Interviewer: A tryptophan sits in a loop just ahead of a helix on our target, ribosomal protein S18-alanine N-acetyltransferase from Ligilactobacillus.

The target sequence is: MTNYKTMFKQYKKVYSFEECLYQNRITLRQAIVTDINSFLQIEEDVYDGKTPWNHTAFLQEMLNNRRSIYISAVAKNEVIAFIGIDFYPLKCEAHITNFAVVTPYQGQGLAKFMMKKVMDFCKDEGYKVISLEVNNNNIIAKSLYAKMGFKEGKFLKNYYTETLEDAIEMYVYL

The starting design, a 66-residue minibinder, is: MSEESERILRERLREINDSGERLTPDQRFQRYAEALKAAGFDVSKSKSELQTQVASALIYLAEKEQ

Folding the sequences together gives this model.
Amino acid sequence: MTNYKTMFKQYKKVYSFEECLYQNRITLRQAIVTDINSFLQIEEDVYDGKTPWNHTAFLQEMLNNRRSIYISAVAKNEVIAFIGIDFYPLKCEAHITNFAVVTPYQGQGLAKFMMKKVMDFCKDEGYKVISLEVNNNNIIAKSLYAKMGFKEGKFLKNYYTETLEDAIEMYVYL
Amino acid sequence: MSEESERILRERLREINDSGERLTPDQRFQRYAEALKAAGFDVSKSKSELQTQVASALIYLAEKEQ
Repeated sequence: MTNYKTMFKQYKKVYSFEECLYQNRITLRQAIVTDINSFLQIEEDVYDGKTPWNHTAFLQEMLNNRRSIYISAVAKNEVIAFIGIDFYPLKCEAHITNFAVVTPYQGQGLAKFMMKKVMDFCKDEGYKVISLEVNNNNIIAKSLYAKMGFKEGKFLKNYYTETLEDAIEMYVYL
Repeated sequence: MSEESERILRERLREINDSGERLTPDQRFQRYAEALKAAGFDVSKSKSELQTQVASALIYLAEKEQ
């Protein structure tokens, strides 16, 4: 079984990023377990005080799912965004499980930058498609993914069990 | 954790990881709870207590591998 966590560490050293336009240096690195508290704070910020993923859920993915990688974006020693990816090598598919940017850093191109780096990594590793689900009511996220080249796919009725809201699959070929 | 319980738990977690199934966090949590039960742990606890138990087991196993 390929250890995607080790492979991404090597790739991550190439992706250190400094953004002079915003007067911030943003570094992408593999997430560590202590980042989970920051992920929960980011979720509380962007999901109106709710944390769709709890501490145990992040631990499950980070410590035991060998097909999963979490990436943290760090500015001024603070985790300000994260993205989770599950890899399905037999399908040549990378699936985005989680992607959030804390509100003060939204609208500045960070999500596009992070996705571009994930797309470059997946393409270099021979993957053919990146997929995700997004709340069908989340017009901002759908527009953002469309601008990144994602197309809409299968409609998923009542996908979110707590709210019974619908999701739409989105995907991009690499 | 006993040696036998740890062996069973590691085997079950490896099977979950190796299956290649796309699991939601809740589905994966349920599989981990089943793995704990197979390893001899009491899983009839509240969801909150079981989440803590799963988290503790995962941390314990990760620390022993380092």

Designer: All structures here are modeled, and every effect on binding is an estimate that no experiment has checked.

Interviewer: Is L58K in the binder beneficial, detrimental or neutral?

Designer: Detrimental, by prediction. A hydrophobic leucine in helix 3 becomes a positively charged lysine. Neither design has a reliable placement on the target, so contacts cannot explain the drop. The start remains the running best.

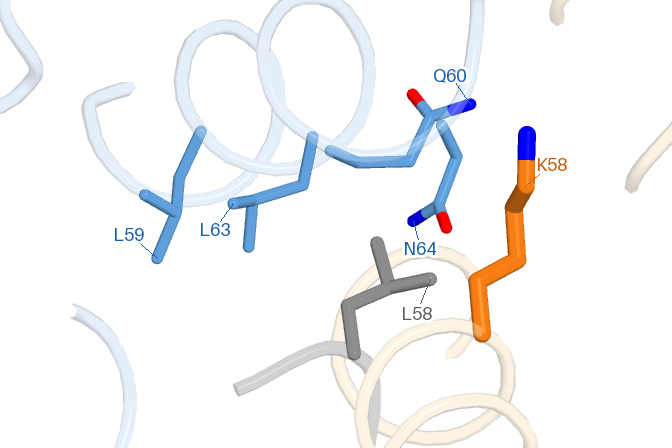
L58K near target L59, Q60, L63 and N64, with the old side chain gray, the new one orange and target residues blue. Throughout, dashed lines are the polar contacts of just the one model drawn; some don't hold up in repeat predictions, and the text doesn't count them.

Interviewer: Which word fits the F29L mutant's binding, stronger or weaker?

Designer: Weaker, as modeled. Leucine keeps this helix 2 position hydrophobic but gives up the aromatic ring. The binder's placement stays uncertain, so the cause is unclear, and phenylalanine stays.

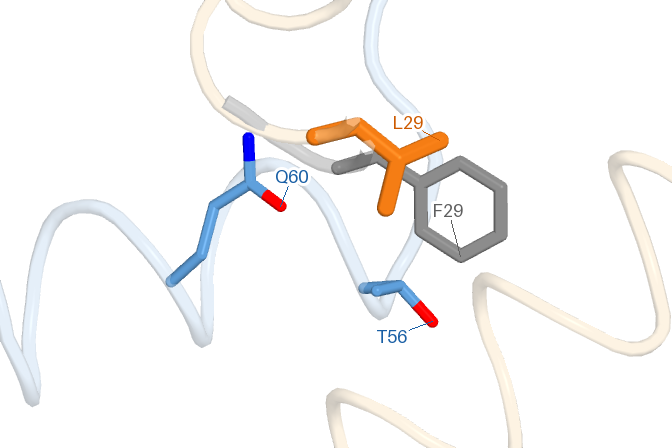
F29L beside target T56 and Q60.

Interviewer: What would you expect from L13I?

Designer: Expect weaker binding, likely. Isoleucine branches next to the backbone, which may suit helix 1 less well than leucine does. There are no dependable contacts before or after, and the substitution is dropped.

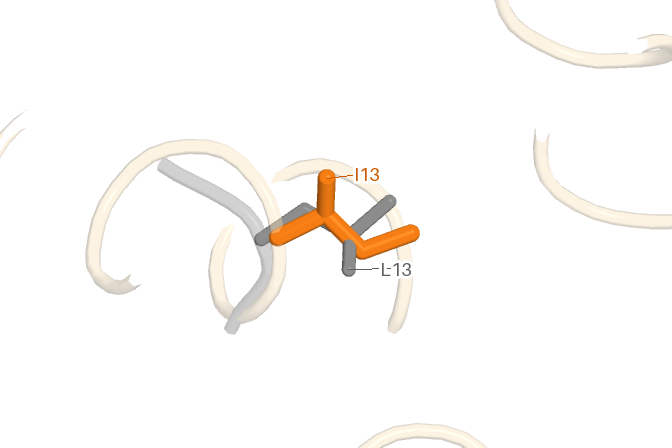
L13I, with the old binder laid onto the new pose and no target residue close enough to draw.

Interviewer: Does L13H weaken or strengthen binding?

Designer: It weakens predicted binding. Histidine is more polar than leucine and less inclined to form a helix, and either property could matter. Again the model settles on no clear complex, so the start is still the running best.

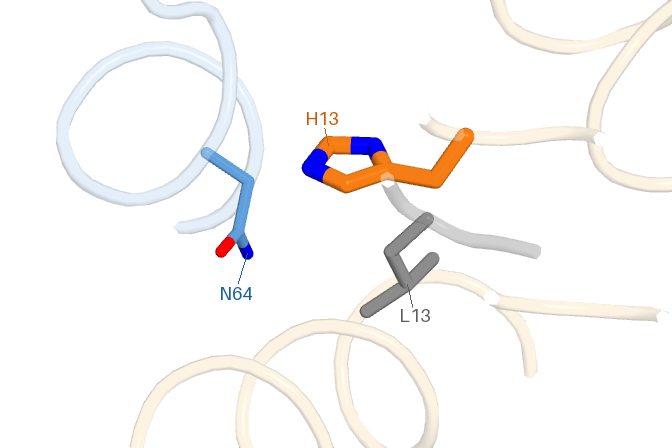
L13H near target N64.

Interviewer: Choose a label for R22Y together with L58I.

Designer: Detrimental, the prediction says. A binder loop trades a positive charge for an aromatic ring, while helix 3 takes a differently branched hydrophobic residue. Without a trustworthy pose or either single mutant, I cannot assign the blame. Both are discarded.

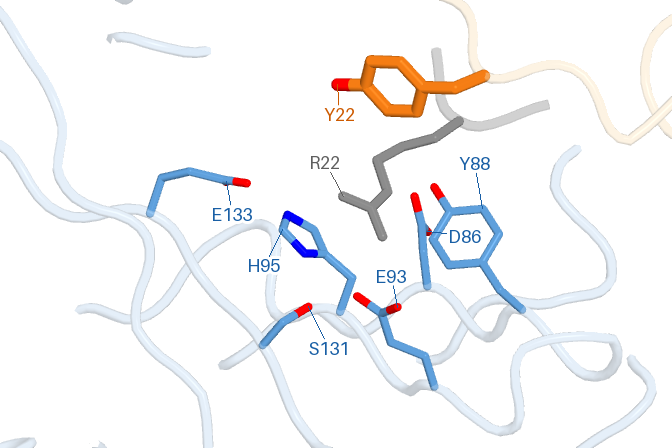
R22Y near target Y88, E93, H95 and E133.

Interviewer: Stronger or weaker with N17T?

Designer: Neither; it is computed to be about equal. Threonine in helix 1 does rest against target N64 and N65, whereas the asparagine version has no settled pose. That brings no clear advantage, so it is not kept.

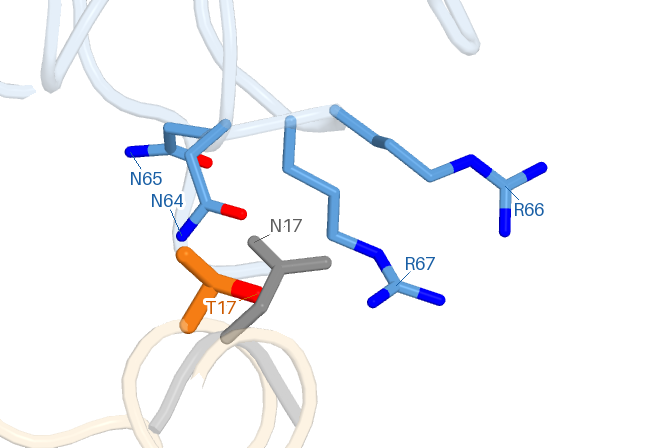
N17T beside target N64, N65, R66 and R67.

Interviewer: What should we expect if N17S and Y32L are applied together?

Designer: Expect stronger binding, probably. Unlike the start, this mutant has a defined interface. Binder S17 lies against target N64 and hydrogen-bonds to the backbone of N64 and R66, while L32 in helix 2 meets target Q60. Serine's small size plausibly lets it approach that backbone closely, though the credit cannot be split between the substitutions. The pair becomes the running best.

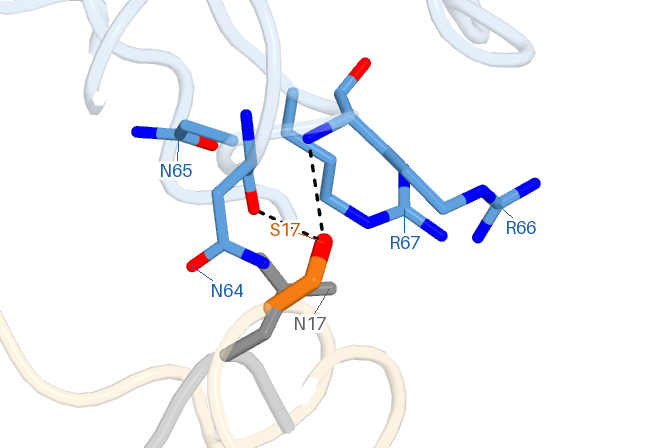
N17S beside target N64, N65, R66 and R67.

Interviewer: Does L13P with P25V strengthen or weaken that design?

Designer: It weakens modeled binding greatly. In the running best, the backbone of binder L13 hydrogen-bonds to target N64. Binder P25, in helix 2, nestles against target A57 and the tryptophan you mention, W53, and its backbone bonds to target Q60. The mutant loses its reliable pose. A new proline may distort helix 1, valine may fit poorly against the tryptophan, or both. Neither is retained.

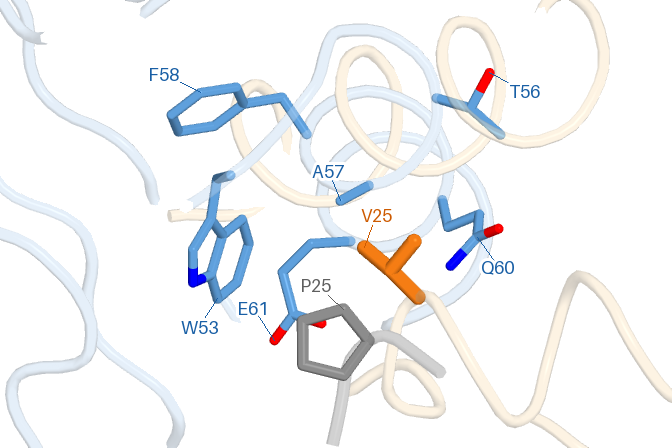
P25V near target W53, A57 and Q60, with the mutant laid onto the earlier design's pose.

Interviewer: How would you label A55Q?

Designer: Neutral, in the prediction. Alanine in helix 3 only grazes target T56 and L59. The longer glutamine lies against both and hydrogen-bonds to target H55 and T56. Elsewhere, binder F29 gains contact with T56 and the binder's S17 backbone bonds to target R67, but binder R28 also comes close to that arginine. Repulsion between the positive charges might offset the gains. The running best is unchanged.

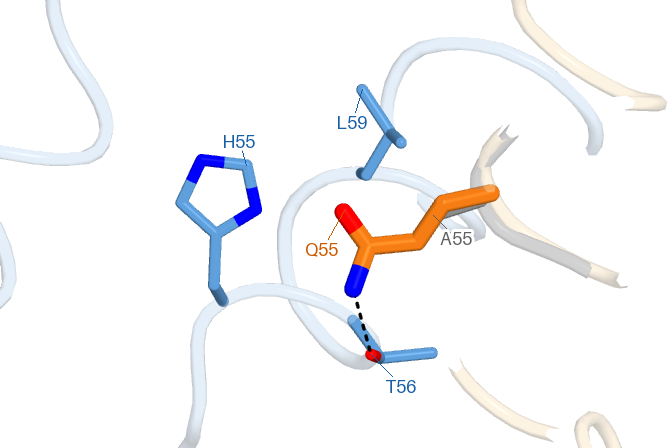
A55Q beside target H55, T56 and L59.

Interviewer: Is the L13M mutant stronger or weaker?

Designer: Stronger, as computed, and it becomes the running best. Methionine keeps leucine's backbone hydrogen bond to target N64, and binder R28 gains a bond to the N64 backbone. The flexible, helix-friendly side chain may let its neighbors settle better, but its own contacts do not explain the gain.

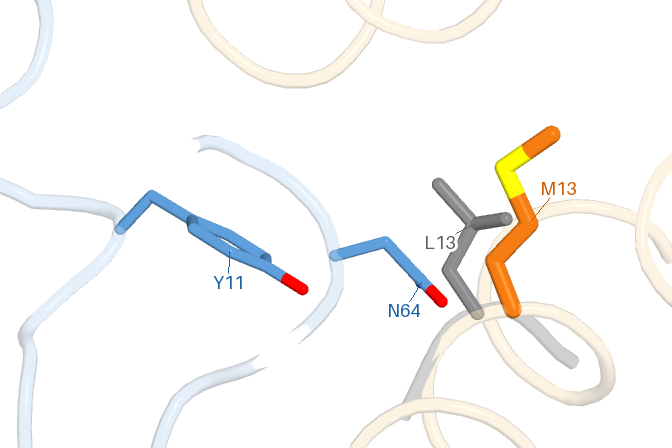
L13M near target Y11 and N64.

Interviewer: What is your expectation for F29T?

Designer: Expect roughly unchanged binding. Phenylalanine only brushes target Q60 here, while threonine hydrogen-bonds to it. Binder R22 also gains a salt bridge to target E93, binder Q51 a hydrogen bond to target N54, and binder V54 contact with Q60. New polar contacts may only repay the cost of shedding water. F29 stays.

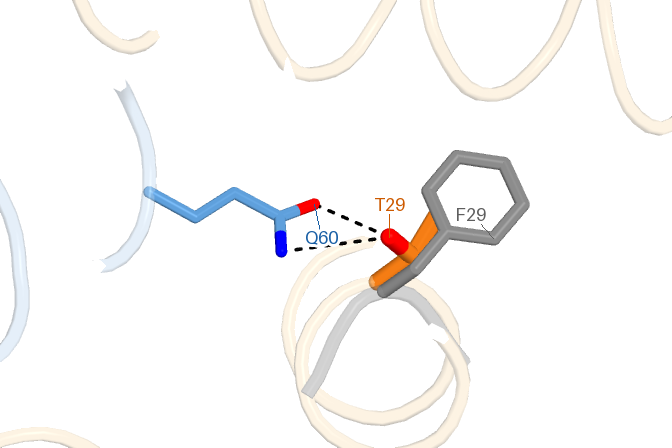
F29T beside target Q60.

Interviewer: Does S17Y weaken binding or strengthen it?

Designer: It weakens it sharply in the model. Serine touches target N64 and bonds to the backbone of N64 and R66, but with tyrosine no convincing complex forms. Both carry a hydroxyl, so the likely trouble is a bulky ring where the chains run close together. Serine is retained.

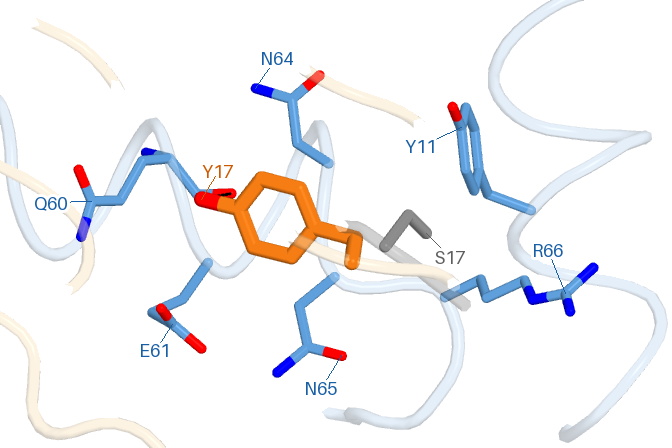
S17Y among target Q60, E61, N64, N65 and R66.

Interviewer: Beneficial, detrimental or neutral for Q51E plus A55Q?

Designer: Beneficial, by prediction. In helix 3, E51 keeps glutamine's contact with target T56 and adds a hydrogen bond to target N54, whose amide is a natural partner for a carboxylate. Binder Q55 again reaches further than alanine, bonding to target H55 and T56 and leaning on T56 and L59. Binder F29 gains contact with T56, and binder L58 with target L59 and N64.

A55Q alone is predicted neutral, which points to E51 or the combination, although that comparison lacks M13. Both substitutions enter the running best.

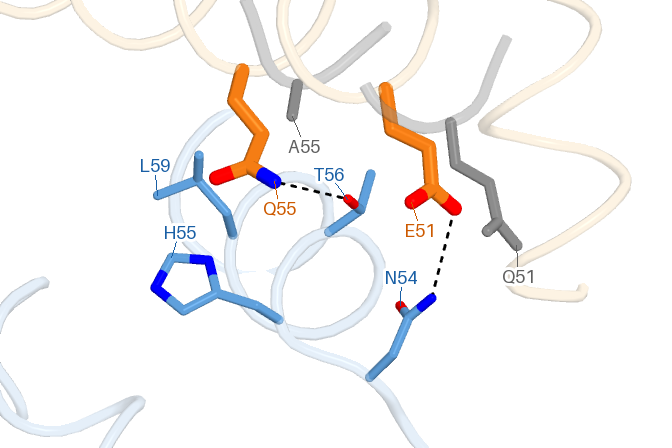
A55Q and Q51E beside target N54, H55, T56 and L59.

Interviewer: Pick the word for the P25D mutant's binding: stronger or weaker?

Designer: Much weaker, as modeled. Proline's ring in helix 2 lies against target W53 and A57, with its backbone bonded to target Q60, and aspartate leaves the binder without a dependable pose. A charge probably suits that nonpolar patch poorly. The valine mutant fares badly too, so proline's shape may matter, though L13P clouds that comparison. P25 is kept.

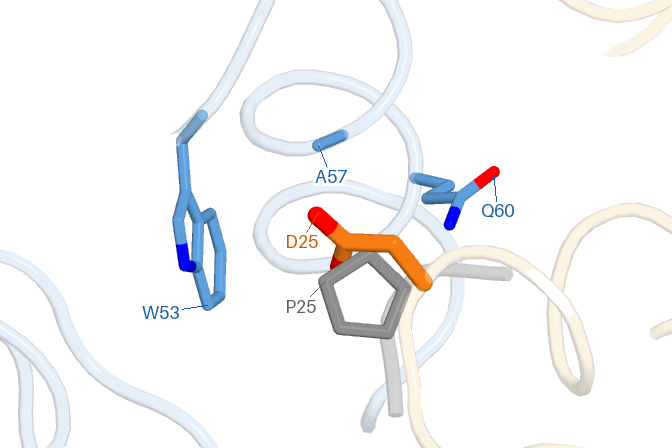
P25D near target W53, A57 and Q60, with the mutant laid onto the earlier design's pose.

Interviewer: What would you expect from V43T with L61F?

Designer: Expect stronger binding, probably. Neither position, 43 in a binder loop or 61 in helix 3, holds a consistent contact with the target before or after. Binder S17 gains a backbone-to-backbone hydrogen bond with target R66, while binder E51 stops resting on target T56. An indirect effect through the binder's fold is plausible, but I cannot say which substitution is responsible. The double mutant becomes the running best.

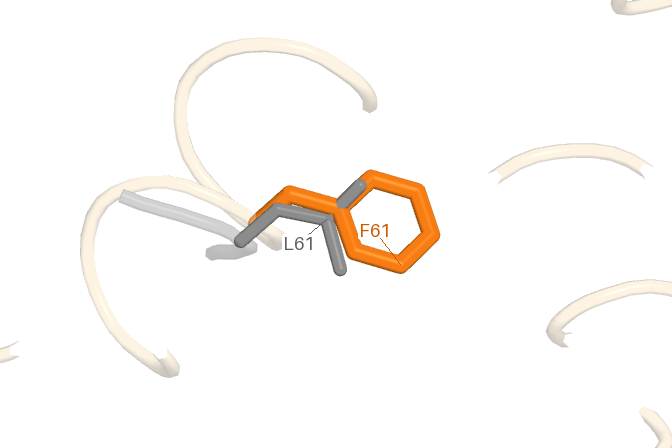
L61F, with no target residue close enough to draw.

Interviewer: Does S17V strengthen or weaken binding?

Designer: It weakens predicted binding by a wide margin. Valine still touches target N64, and its backbone bonds to R67, but serine's bonds to the R66 backbone disappear. So do the hydrogen bonds from binder R28, E51 and Q55 to target N64, N54 and H55, respectively. A branched side chain without a hydroxyl seems to shift the wider interface. Serine stays.

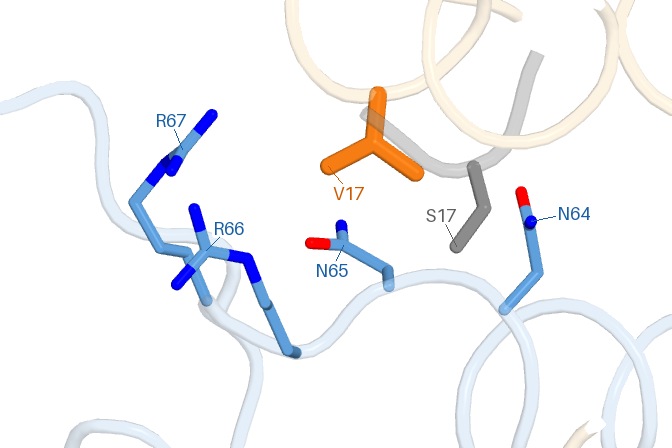
S17V beside target N64, N65, R66 and R67.

Interviewer: Which label goes to F29W?

Designer: Strongly detrimental, as computed. Phenylalanine now sits against target T56 and Q60, which the larger tryptophan only skims. Binder E51 leaves target N54 to touch and hydrogen-bond to T56, and binder Q55 loses its bond to target H55. The bigger ring may nudge the helices out of position, and it is not kept.

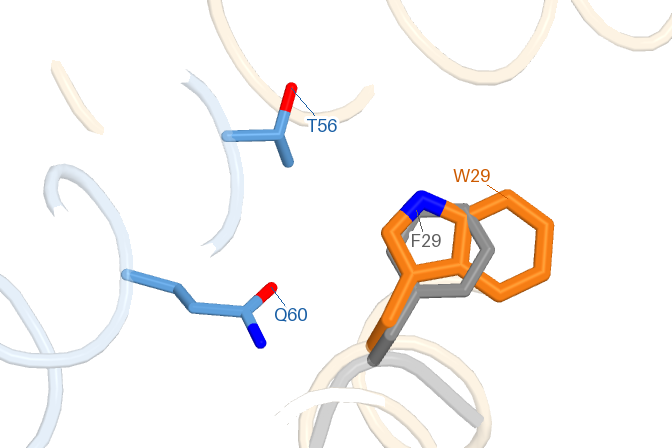
F29W beside target T56 and Q60.

Interviewer: Stronger or weaker for D18E?

Designer: Neither; the predictions are about equal. Either acid in helix 1 forms a salt bridge with target R66. Glutamate adds packing against R66 but lacks the backbone hydrogen bond to target R67. The charge appears to matter more than the length, and D18 remains.

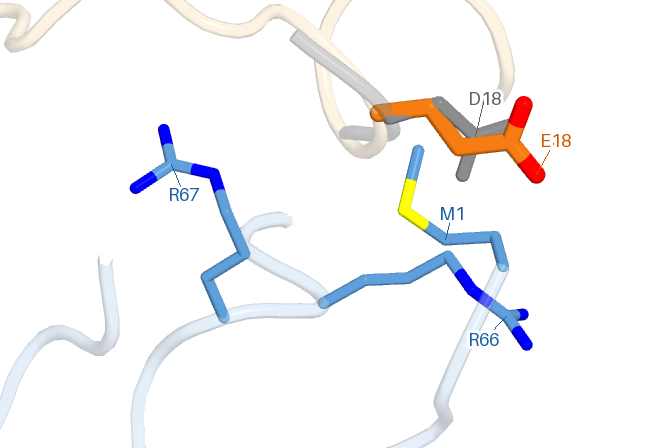
D18E near target M1, R66 and R67.

Interviewer: Which design is best overall?

Designer: The one carrying L13M, N17S, Y32L, V43T, Q51E, A55Q and L61F. It is predicted to bind far better than the start, with a confidently modeled interface.

Its sequence is: MSEESERILRERMREISDSGERLTPDQRFQRLAEALKAAGFDTSKSKSELETQVQSALIYFAEKEQ

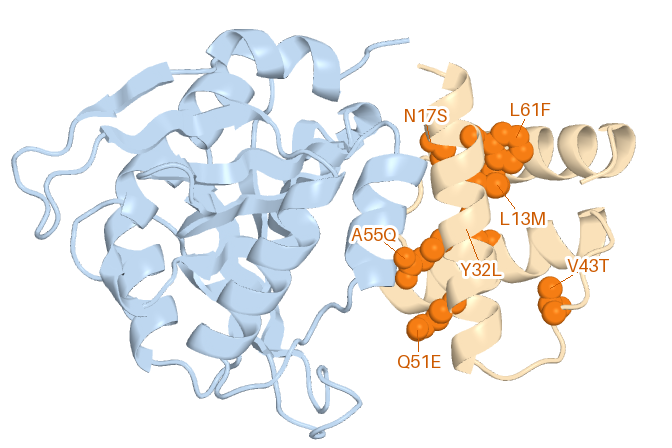
The final complex, with the target pale blue, the binder pale orange and side chains that differ from the start as orange spheres.

Interviewer: What does this target want from a binder?

Designer: Along the target's N64 to R67 stretch, the predictions favor a close approach to the backbone: a small serine at binder position 17, an acid at 18 facing R66, and methionine at 13. They favor proline at binder 25 against target W53 and A57. Glutamate at 51 and glutamine at 55 are favored as a pair, hydrogen-bonding to target N54, H55 and T56.

Binder F29, L32, L58, I59 and A62 supply nonpolar packing along the target helix, though threonine is tolerated at 29. Binder R22 and R28 form salt bridges with target E93 and E61, respectively, but no mutant isolates their value. T43 and F61 appear to help as a pair from outside the interface.

The predictions argue against tyrosine or valine at 17, replacing the proline at 25, and tryptophan at 29. Isoleucine or histidine at 13, leucine at 29 and lysine at 58 are also disfavored, at least in the starting design.